A binder for this site on YyaC, a spore protease from Clostridia, faced a problem of mixed chemistry. A short stretch of loop and helix presented aromatic and other hydrophobic side chains among amides and charged groups. Covering hydrophobic surface is generally favorable, whereas burying a polar group is costly unless it finds a new partner.

Target sequence: MLSFPFLARSPSTEPHPPAKVKYHYQDPLVVEKLSEALQEYLLRLNPPPARPLVVVGIGTDRSTGDSLGPLVGSKLAAFPDLPAAVYGTLEDPVHASNLKEKLELITATFGNPFIMAIDACLGHSENVGNITLAPGALKPGAGVNKNLPAVGDLHFTGIVNVGGYMEYFVLQNTRLSLVMRMADQIAMAIYRGIRRRHGLEDDLPAAQGFQ

Starting minibinder, 68 residues in three helices: DVFNMDDPEDRRFARRIDELYEEFKAIRERGGEDSAEMADVFASLDALLADPEAREKFQAFIQWLQQQ

Predicted structure:
Amino acid sequence: MLSFPFLARSPSTEPHPPAKVKYHYQDPLVVEKLSEALQEYLLRLNPPPARPLVVVGIGTDRSTGDSLGPLVGSKLAAFPDLPAAVYGTLEDPVHASNLKEKLELITATFGNPFIMAIDACLGHSENVGNITLAPGALKPGAGVNKNLPAVGDLHFTGIVNVGGYMEYFVLQNTRLSLVMRMADQIAMAIYRGIRRRHGLEDDLPAAQGFQ
Amino acid sequence: DVFNMDDPEDRRFARRIDELYEEFKAIRERGGEDSAEMADVFASLDALLADPEAREKFQAFIQWLQQQ
């Protein structure tokens, strides 16, 4: 049995973000912290000549706990002038049954895309509400779904509820307000981080109350 | 406090949830994720968790399980 401990963070004086960052969605600075970390990851992992950037929200609207990815995707699709393609919205979700087809479409469309994935997960009770941004592929459905292919070059996860027991029922009983707030924070962080990476001014004002 | 295994009513609630989850697992094992039987399991769960107090009790029960 493999132990899977969290990665230790680099000291705060490091010139680049640690291998993984984690911030609570109620942190007043979460959008700024995540957007800065995202900008740094994109500069390091997708340097010029940059691969086409594609964001993939993973999940469905069948339960509140599984809706984080599609919620982020729908919010991003509504922002103006995002220099990235967005897949996985509430109207057109990317989920277990179509994931492979959607990834094939994305690869055919963009050739060599740099993919950023977003998914909900279940975790330990003290981590509920944390948003994680990490390099590398996301294994979708870590809480409930079968062996799906790993997705992406960079990923966000939101820990929406407690894992380990009755996870399909736990996803059904996950608070919508938590998921909606996490989706707002992630979407805004992605929007700002991508635009800052491309030298664009941050045209949107800070969301009121972080929505 | 919200969920107590020494309370007979809480034990009945936990048992009902357990029975539904065992039924969910059995249906899923035979490939019935989209079946009418699976829809009935989730309808029963929705009925059991219809009010905020029941939803809080379910959450507390899951947290209790994680601590065991």

All effects on binding described here, like the structures themselves, were predicted by a model, and none was measured in a laboratory. In each round, a script made replacements in the parent sequence, meaning the best design so far.

## Round 1: positions 20 and 42

L20F with F42L scored far below the parent sequence. The binder's Leu20 and Phe42 had both rested against target Phe169. Reshaping two sides of that ring's surroundings may have spoiled the fit, but the variant could not be placed reliably on the target.

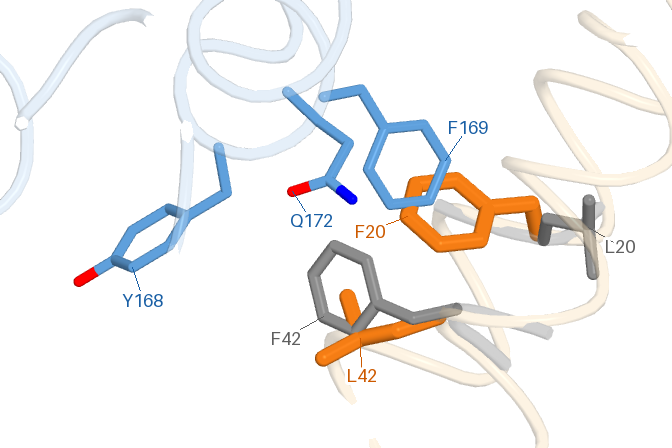
L20F and F42L laid onto the earlier design's pose, with old side chains in gray, new ones in orange, and target Tyr168, Phe169 and Gln172 in blue. Only one of the repeated predictions is pictured each time, with dashes for its possible hydrogen bonds; only those that persist from model to model count as bonds in the text.

## Round 2: positions 21 and 59

Y21V and Q59Y greatly reduced predicted binding. Binder Tyr21 had lain against target Met166 and Phe169 and hydrogen bonded to the Glu167 backbone, while binder Gln59 had bonded to target Asn161. No trustworthy complex emerged. Valine lacks tyrosine's reach and hydroxyl, although either replacement could have been responsible.

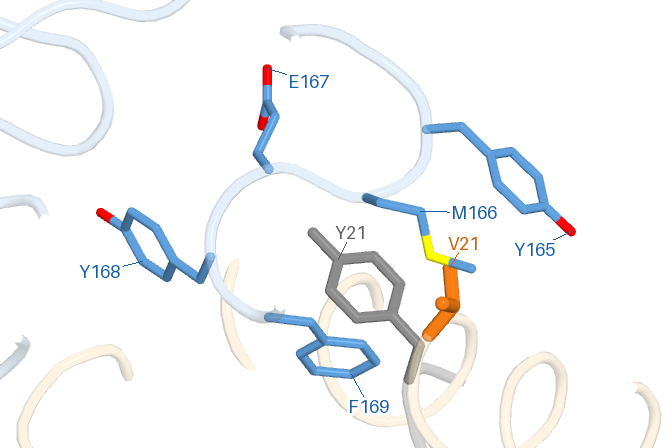
Y21V beside target residues Tyr165 through Phe169.

## Round 3: positions 24 and 41

F24W and V41L were predicted to impair binding severely. Binder Phe24 had touched target Tyr168 and Phe169, and binder Val41 had also met Phe169. Both replacements added bulk, so crowding was plausible, but the modelled arrangement was too uncertain to confirm it.

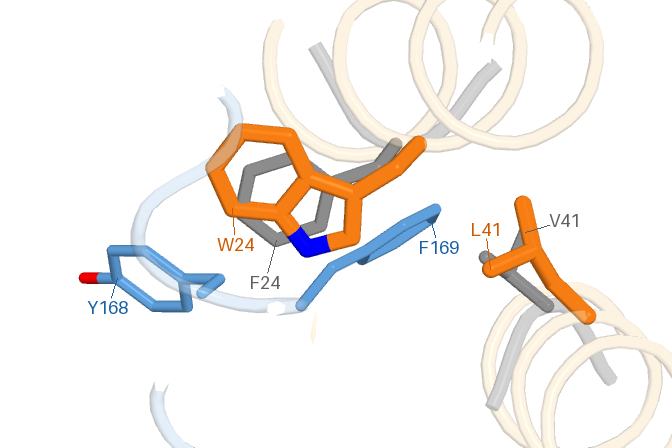
F24W and V41L with target Tyr168 and Phe169.

## Round 4: positions 21 and 66

With Y21I and Q66M, predicted binding was sharply reduced. Isoleucine could not reproduce the ring or hydrogen bond of binder Tyr21. Methionine removed the amide through which binder Gln66 had bonded to the target backbone at Gly123, Ser125 and Gly163. The new contacts could not be established, nor the two effects separated.

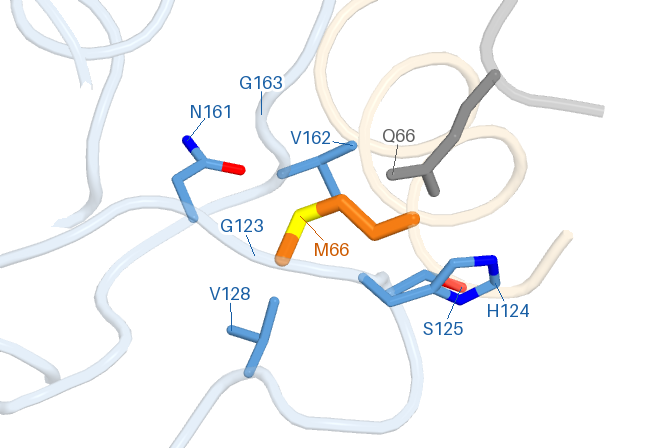
Q66M laid onto the earlier design's pose, near target Gly123, Ser125, Val162 and Gly163.

## Round 5: positions 42 and 66

F42W with Q66A scored above the parent sequence. On the binder's second helix, Trp42 kept the contact with target Phe169, and its larger ring also reached Gln172. On the third, Ala66 still touched target Tyr165 but gave up Val162 and the backbone hydrogen bonds. Those bonds thus appeared dispensable here, perhaps because water could satisfy the same groups. Both replacements were carried forward.

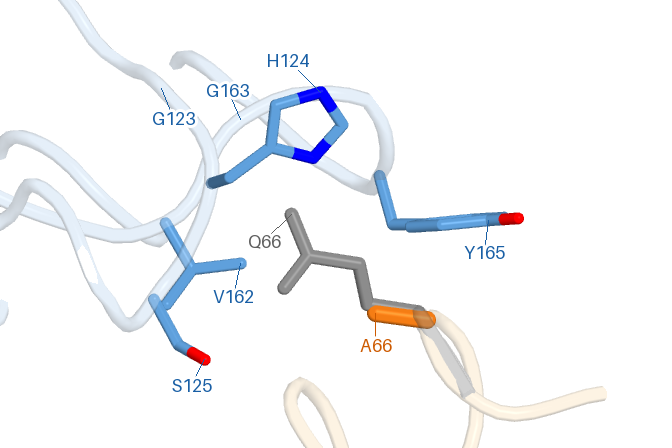
Q66A with target Gly123, Ser125, Val162, Gly163 and Tyr165.

## Round 6: positions 17 and 45

I17V and L45F brought a large reduction in predicted binding. Binder Ile17 had leaned on target Met166, and binder Leu45 on target Phe169. Valine may have left a gap, or the rigid phenylalanine may have crowded the target ring, but no dependable pose was available to decide.

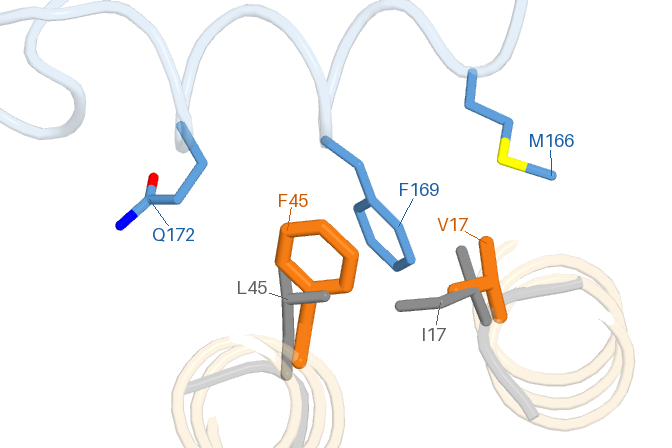
I17V and L45F laid onto the earlier design's pose, with target Met166, Phe169 and Gln172.

## Round 7: positions 21 and 59

Y21V, this time with Q59I, scored far below the parent sequence. Binder Tyr21 had by now touched target Tyr168 as well as Met166 and Phe169. Neither new side chain could supply the former hydrogen bonds, to the target's Glu167 backbone and Asn161 respectively, which may help explain why the binder found no convincing position.

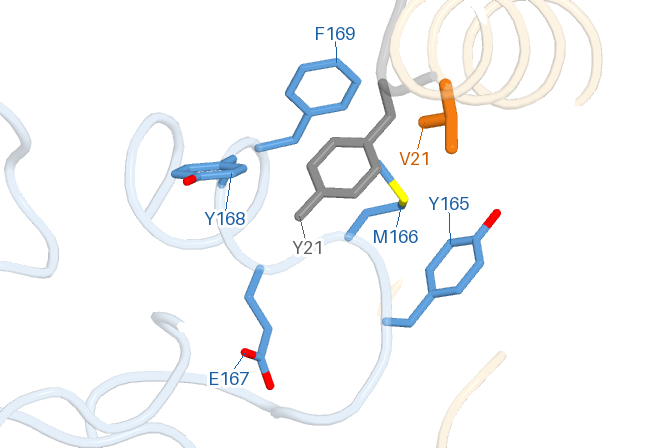
Y21V with target Met166, Glu167, Tyr168 and Phe169.

## Round 8: positions 17, 28 and 49

Together, I17M, R28I and L49H were predicted to impair binding strongly. Binder Met17 still met target Met166, though binder Asp18 no longer did. Where Leu49 had only grazed target Asn173, His49 hydrogen bonded to it and also touched Gln172. Ile28, however, lost the packing and hydrogen bond that Arg28 had made with target Tyr168, a loss that may have outweighed the new contacts.

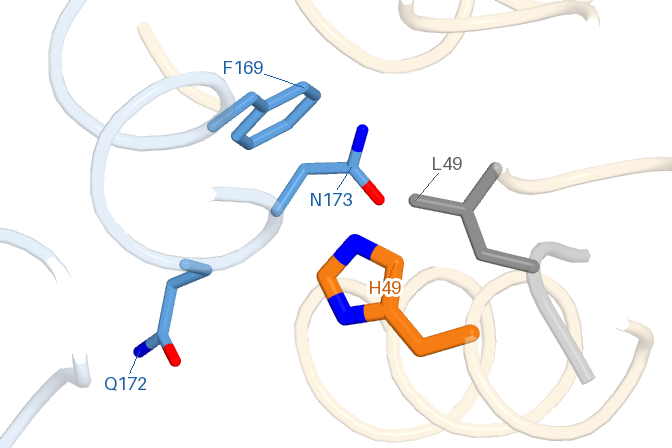
L49H beside target Phe169, Gln172 and Asn173.

## Round 9: positions 42 and 45

W42N and L45K improved predicted binding. Binder Asn42 made no lasting contact where Trp42 had met target Phe169 and Gln172. Lys45 preserved leucine's contact with Phe169 and added a hydrogen bond to Gln172. Lysine plausibly suited this boundary because its hydrocarbon stem can cover a ring while its amine reaches an amide.

Elsewhere, binder Phe58 gained target Met166, while binder Val41 and Ala66 lost target Phe169 and Tyr165, respectively. Both replacements entered the parent sequence, and the credit belonged to the pair.

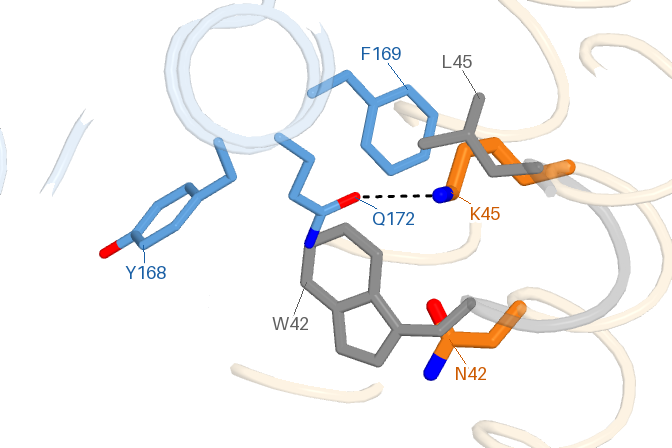
L45K and W42N with target Tyr168, Phe169 and Gln172.

## Round 10: positions 28 and 49

The variant carrying R28Y and L49V scored below the parent sequence. Binder Tyr28 stayed against target Tyr168 but lacked arginine's hydrogen bond, a possible cause of the decline. Val49, like leucine, only brushed target Asn173. Binder Ala66 regained target Tyr165, while binder Phe58 lost target Met166.

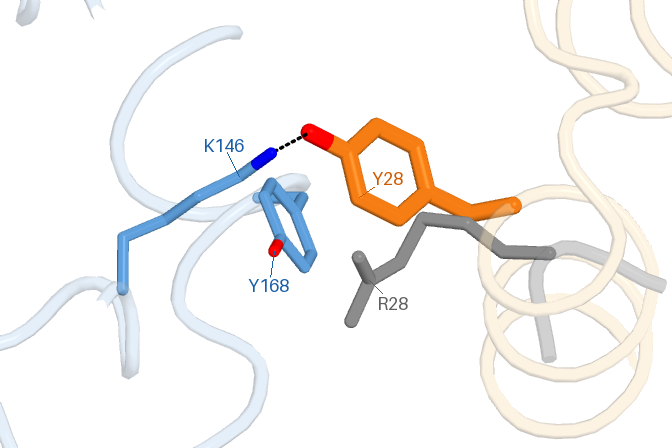
R28Y with target Lys146 and Tyr168.

## Round 11: positions 21, 24 and 55

Y21F, F24Y and R55Q greatly reduced predicted binding. Binder Phe21 retained target Met166 and Phe169 but lost Tyr168 and the bond to the Glu167 backbone. Tyr24 kept its aromatic partners, and Gln55 kept the backbone hydrogen bond with target Asn173 without arginine's packing. Binder Arg28 also separated from target Tyr168, and Phe58 from Met166. The Tyr21 hydroxyl may have helped align the first helix, though its removal was not tested alone.

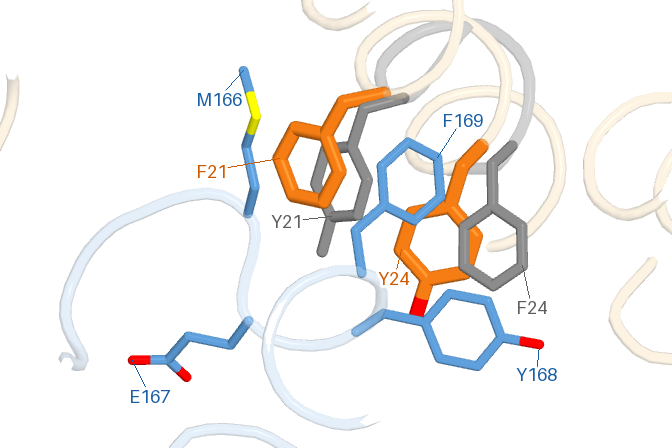
Y21F and F24Y beside target residues Met166 through Phe169.

## Round 12: positions 21 and 58

Y21W with F58W scored far below the parent sequence. Binder Phe58 had spanned target Met166, Phe169, Val170 and Asn173, sharing Met166 and Phe169 with binder Tyr21. The variant's placement was unreliable, perhaps because this central region could not hold the larger rings or because the tyrosine's hydrogen bond was gone.

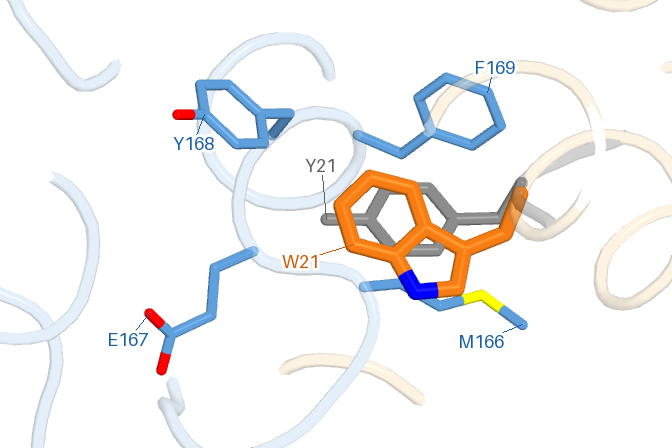
Y21W laid onto the earlier design's pose, with target residues Met166 through Phe169.

## Round 13: positions 13 and 62

F13Y and I62M were predicted to impair binding severely. Binder Phe13 had made no consistent target contact, whereas Ile62 had nestled among target Val162, Tyr165, Met166 and Val170. Exchanging branched isoleucine for long, flexible methionine seemed the likelier cause, but no credible complex was obtained to check this.

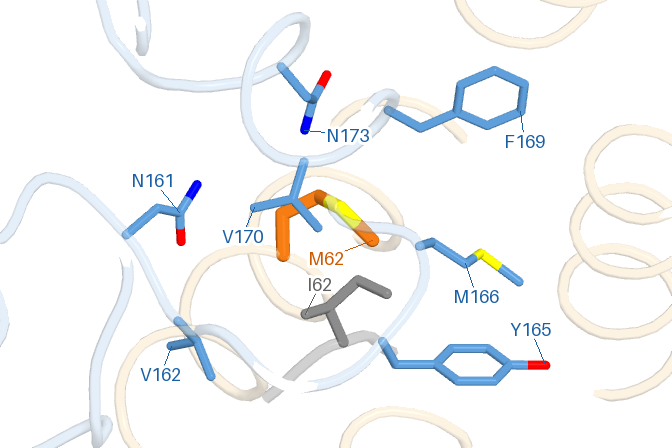
I62M laid onto the earlier design's pose, among target Val162, Tyr165, Met166 and Val170.

## Round 14: positions 18 and 62

After D18N and I62V, predicted binding was essentially unchanged. Binder Asn18 touched target Met166 as aspartate had. Val62 held target Val162 and Val170 but no longer reached Tyr165 or Met166, suggesting that a smaller branched side chain could suffice. Neither replacement was kept.

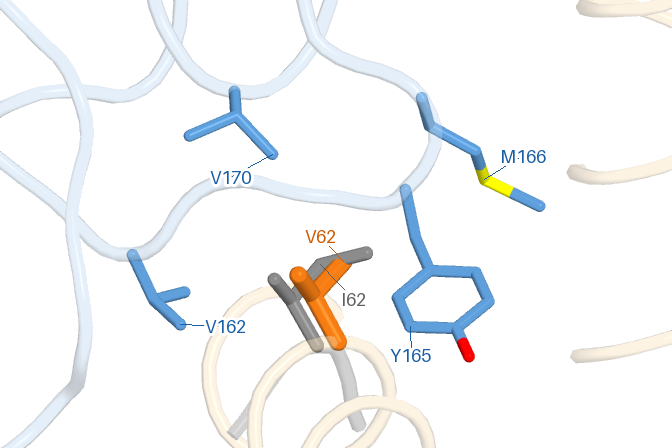
I62V with target Val162, Tyr165, Met166 and Val170.

## Round 15: positions 21 and 61

Y21D and F61L sharply reduced predicted binding. The binder's Tyr21 and Phe61 had both covered target Met166. The variant had no well-defined pose, but removing both rings and putting a short, charged side chain beside a hydrophobic patch offered a reasonable explanation.

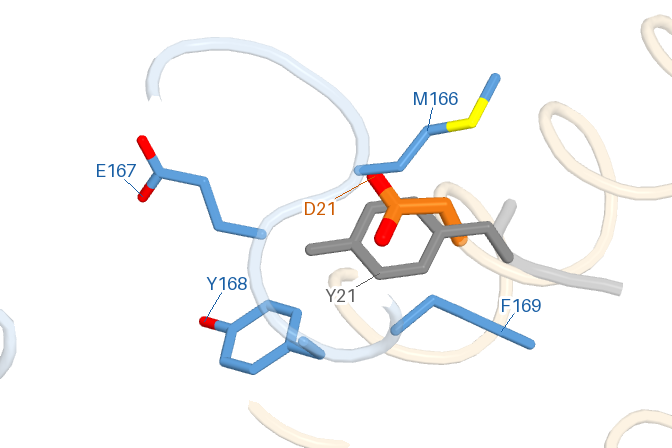
Y21D beside target residues Met166 through Phe169.

## Round 16: positions 17, 18 and 63

I17M, D18F and Q63E together scored above the parent sequence. Binder Ile17 had touched target Met166 and Phe169, whereas Met17 touched only Phe169. Phe18 met Met166 in place of aspartate, and an aromatic ring is generally a better partner for methionine than a carboxylate. Glu63, like glutamine, merely skimmed target Val162. Phe18 was therefore a plausible source of the gain, though no variant isolated it. All three replacements were kept.

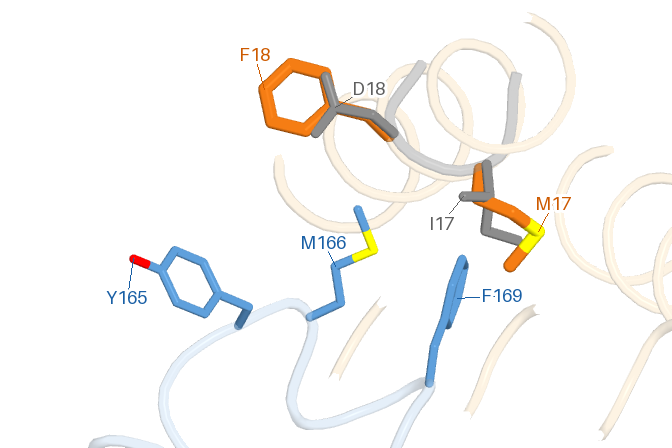
I17M and D18F with target Tyr165, Met166 and Phe169.

## The final design and its interface

The design from round 16 was the best overall and scored far above the start in predicted binding. It carried I17M, D18F, F42N, L45K, Q63E and Q66A, and its interface was modelled with confidence.

Final sequence: DVFNMDDPEDRRFARRMFELYEEFKAIRERGGEDSAEMADVNASKDALLADPEAREKFQAFIEWLAQQ

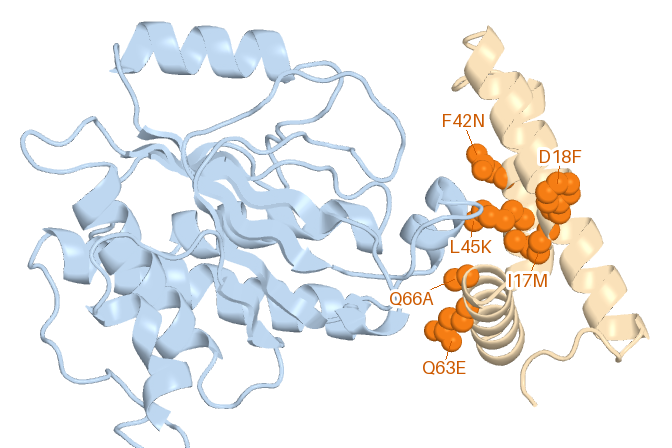
The whole final complex, with the target in pale blue, the binder in pale orange, and side chains that differ from the start as orange spheres.

The predictions favored a hydrophobic enclosure around the target's Met166 and Phe169. Binder Tyr21 and Phe58 touched both, Phe18 and Phe61 covered Met166, and Met17, Leu20 and Phe24 surrounded Phe169. Nearby, binder Leu65 met target Tyr165, and a branched isoleucine or valine at position 62 suited target Val162 and Val170.

Around this core, the favored design offered polar partners: the Tyr21 hydroxyl for the target backbone at Glu167 and Tyr168, Arg28 for Tyr168, Lys45 for Gln172 and Gln59 for Asn161. Binder Arg55 made a backbone hydrogen bond with target Asn173, and binder Glu56 formed a salt bridge with target Arg175. Positions 42 and 66 accepted small residues that made no steady contact.

The predictions argued against replacing Tyr21, giving up Arg28, putting methionine at position 62, or introducing bulkier aromatic side chains at positions 20, 24, 45 and 58. Because every such replacement came with others, these cautions remained inferences. The most consistent concerned position 21, where every variant lacking tyrosine, with its ring and hydroxyl together, was predicted to bind far less well.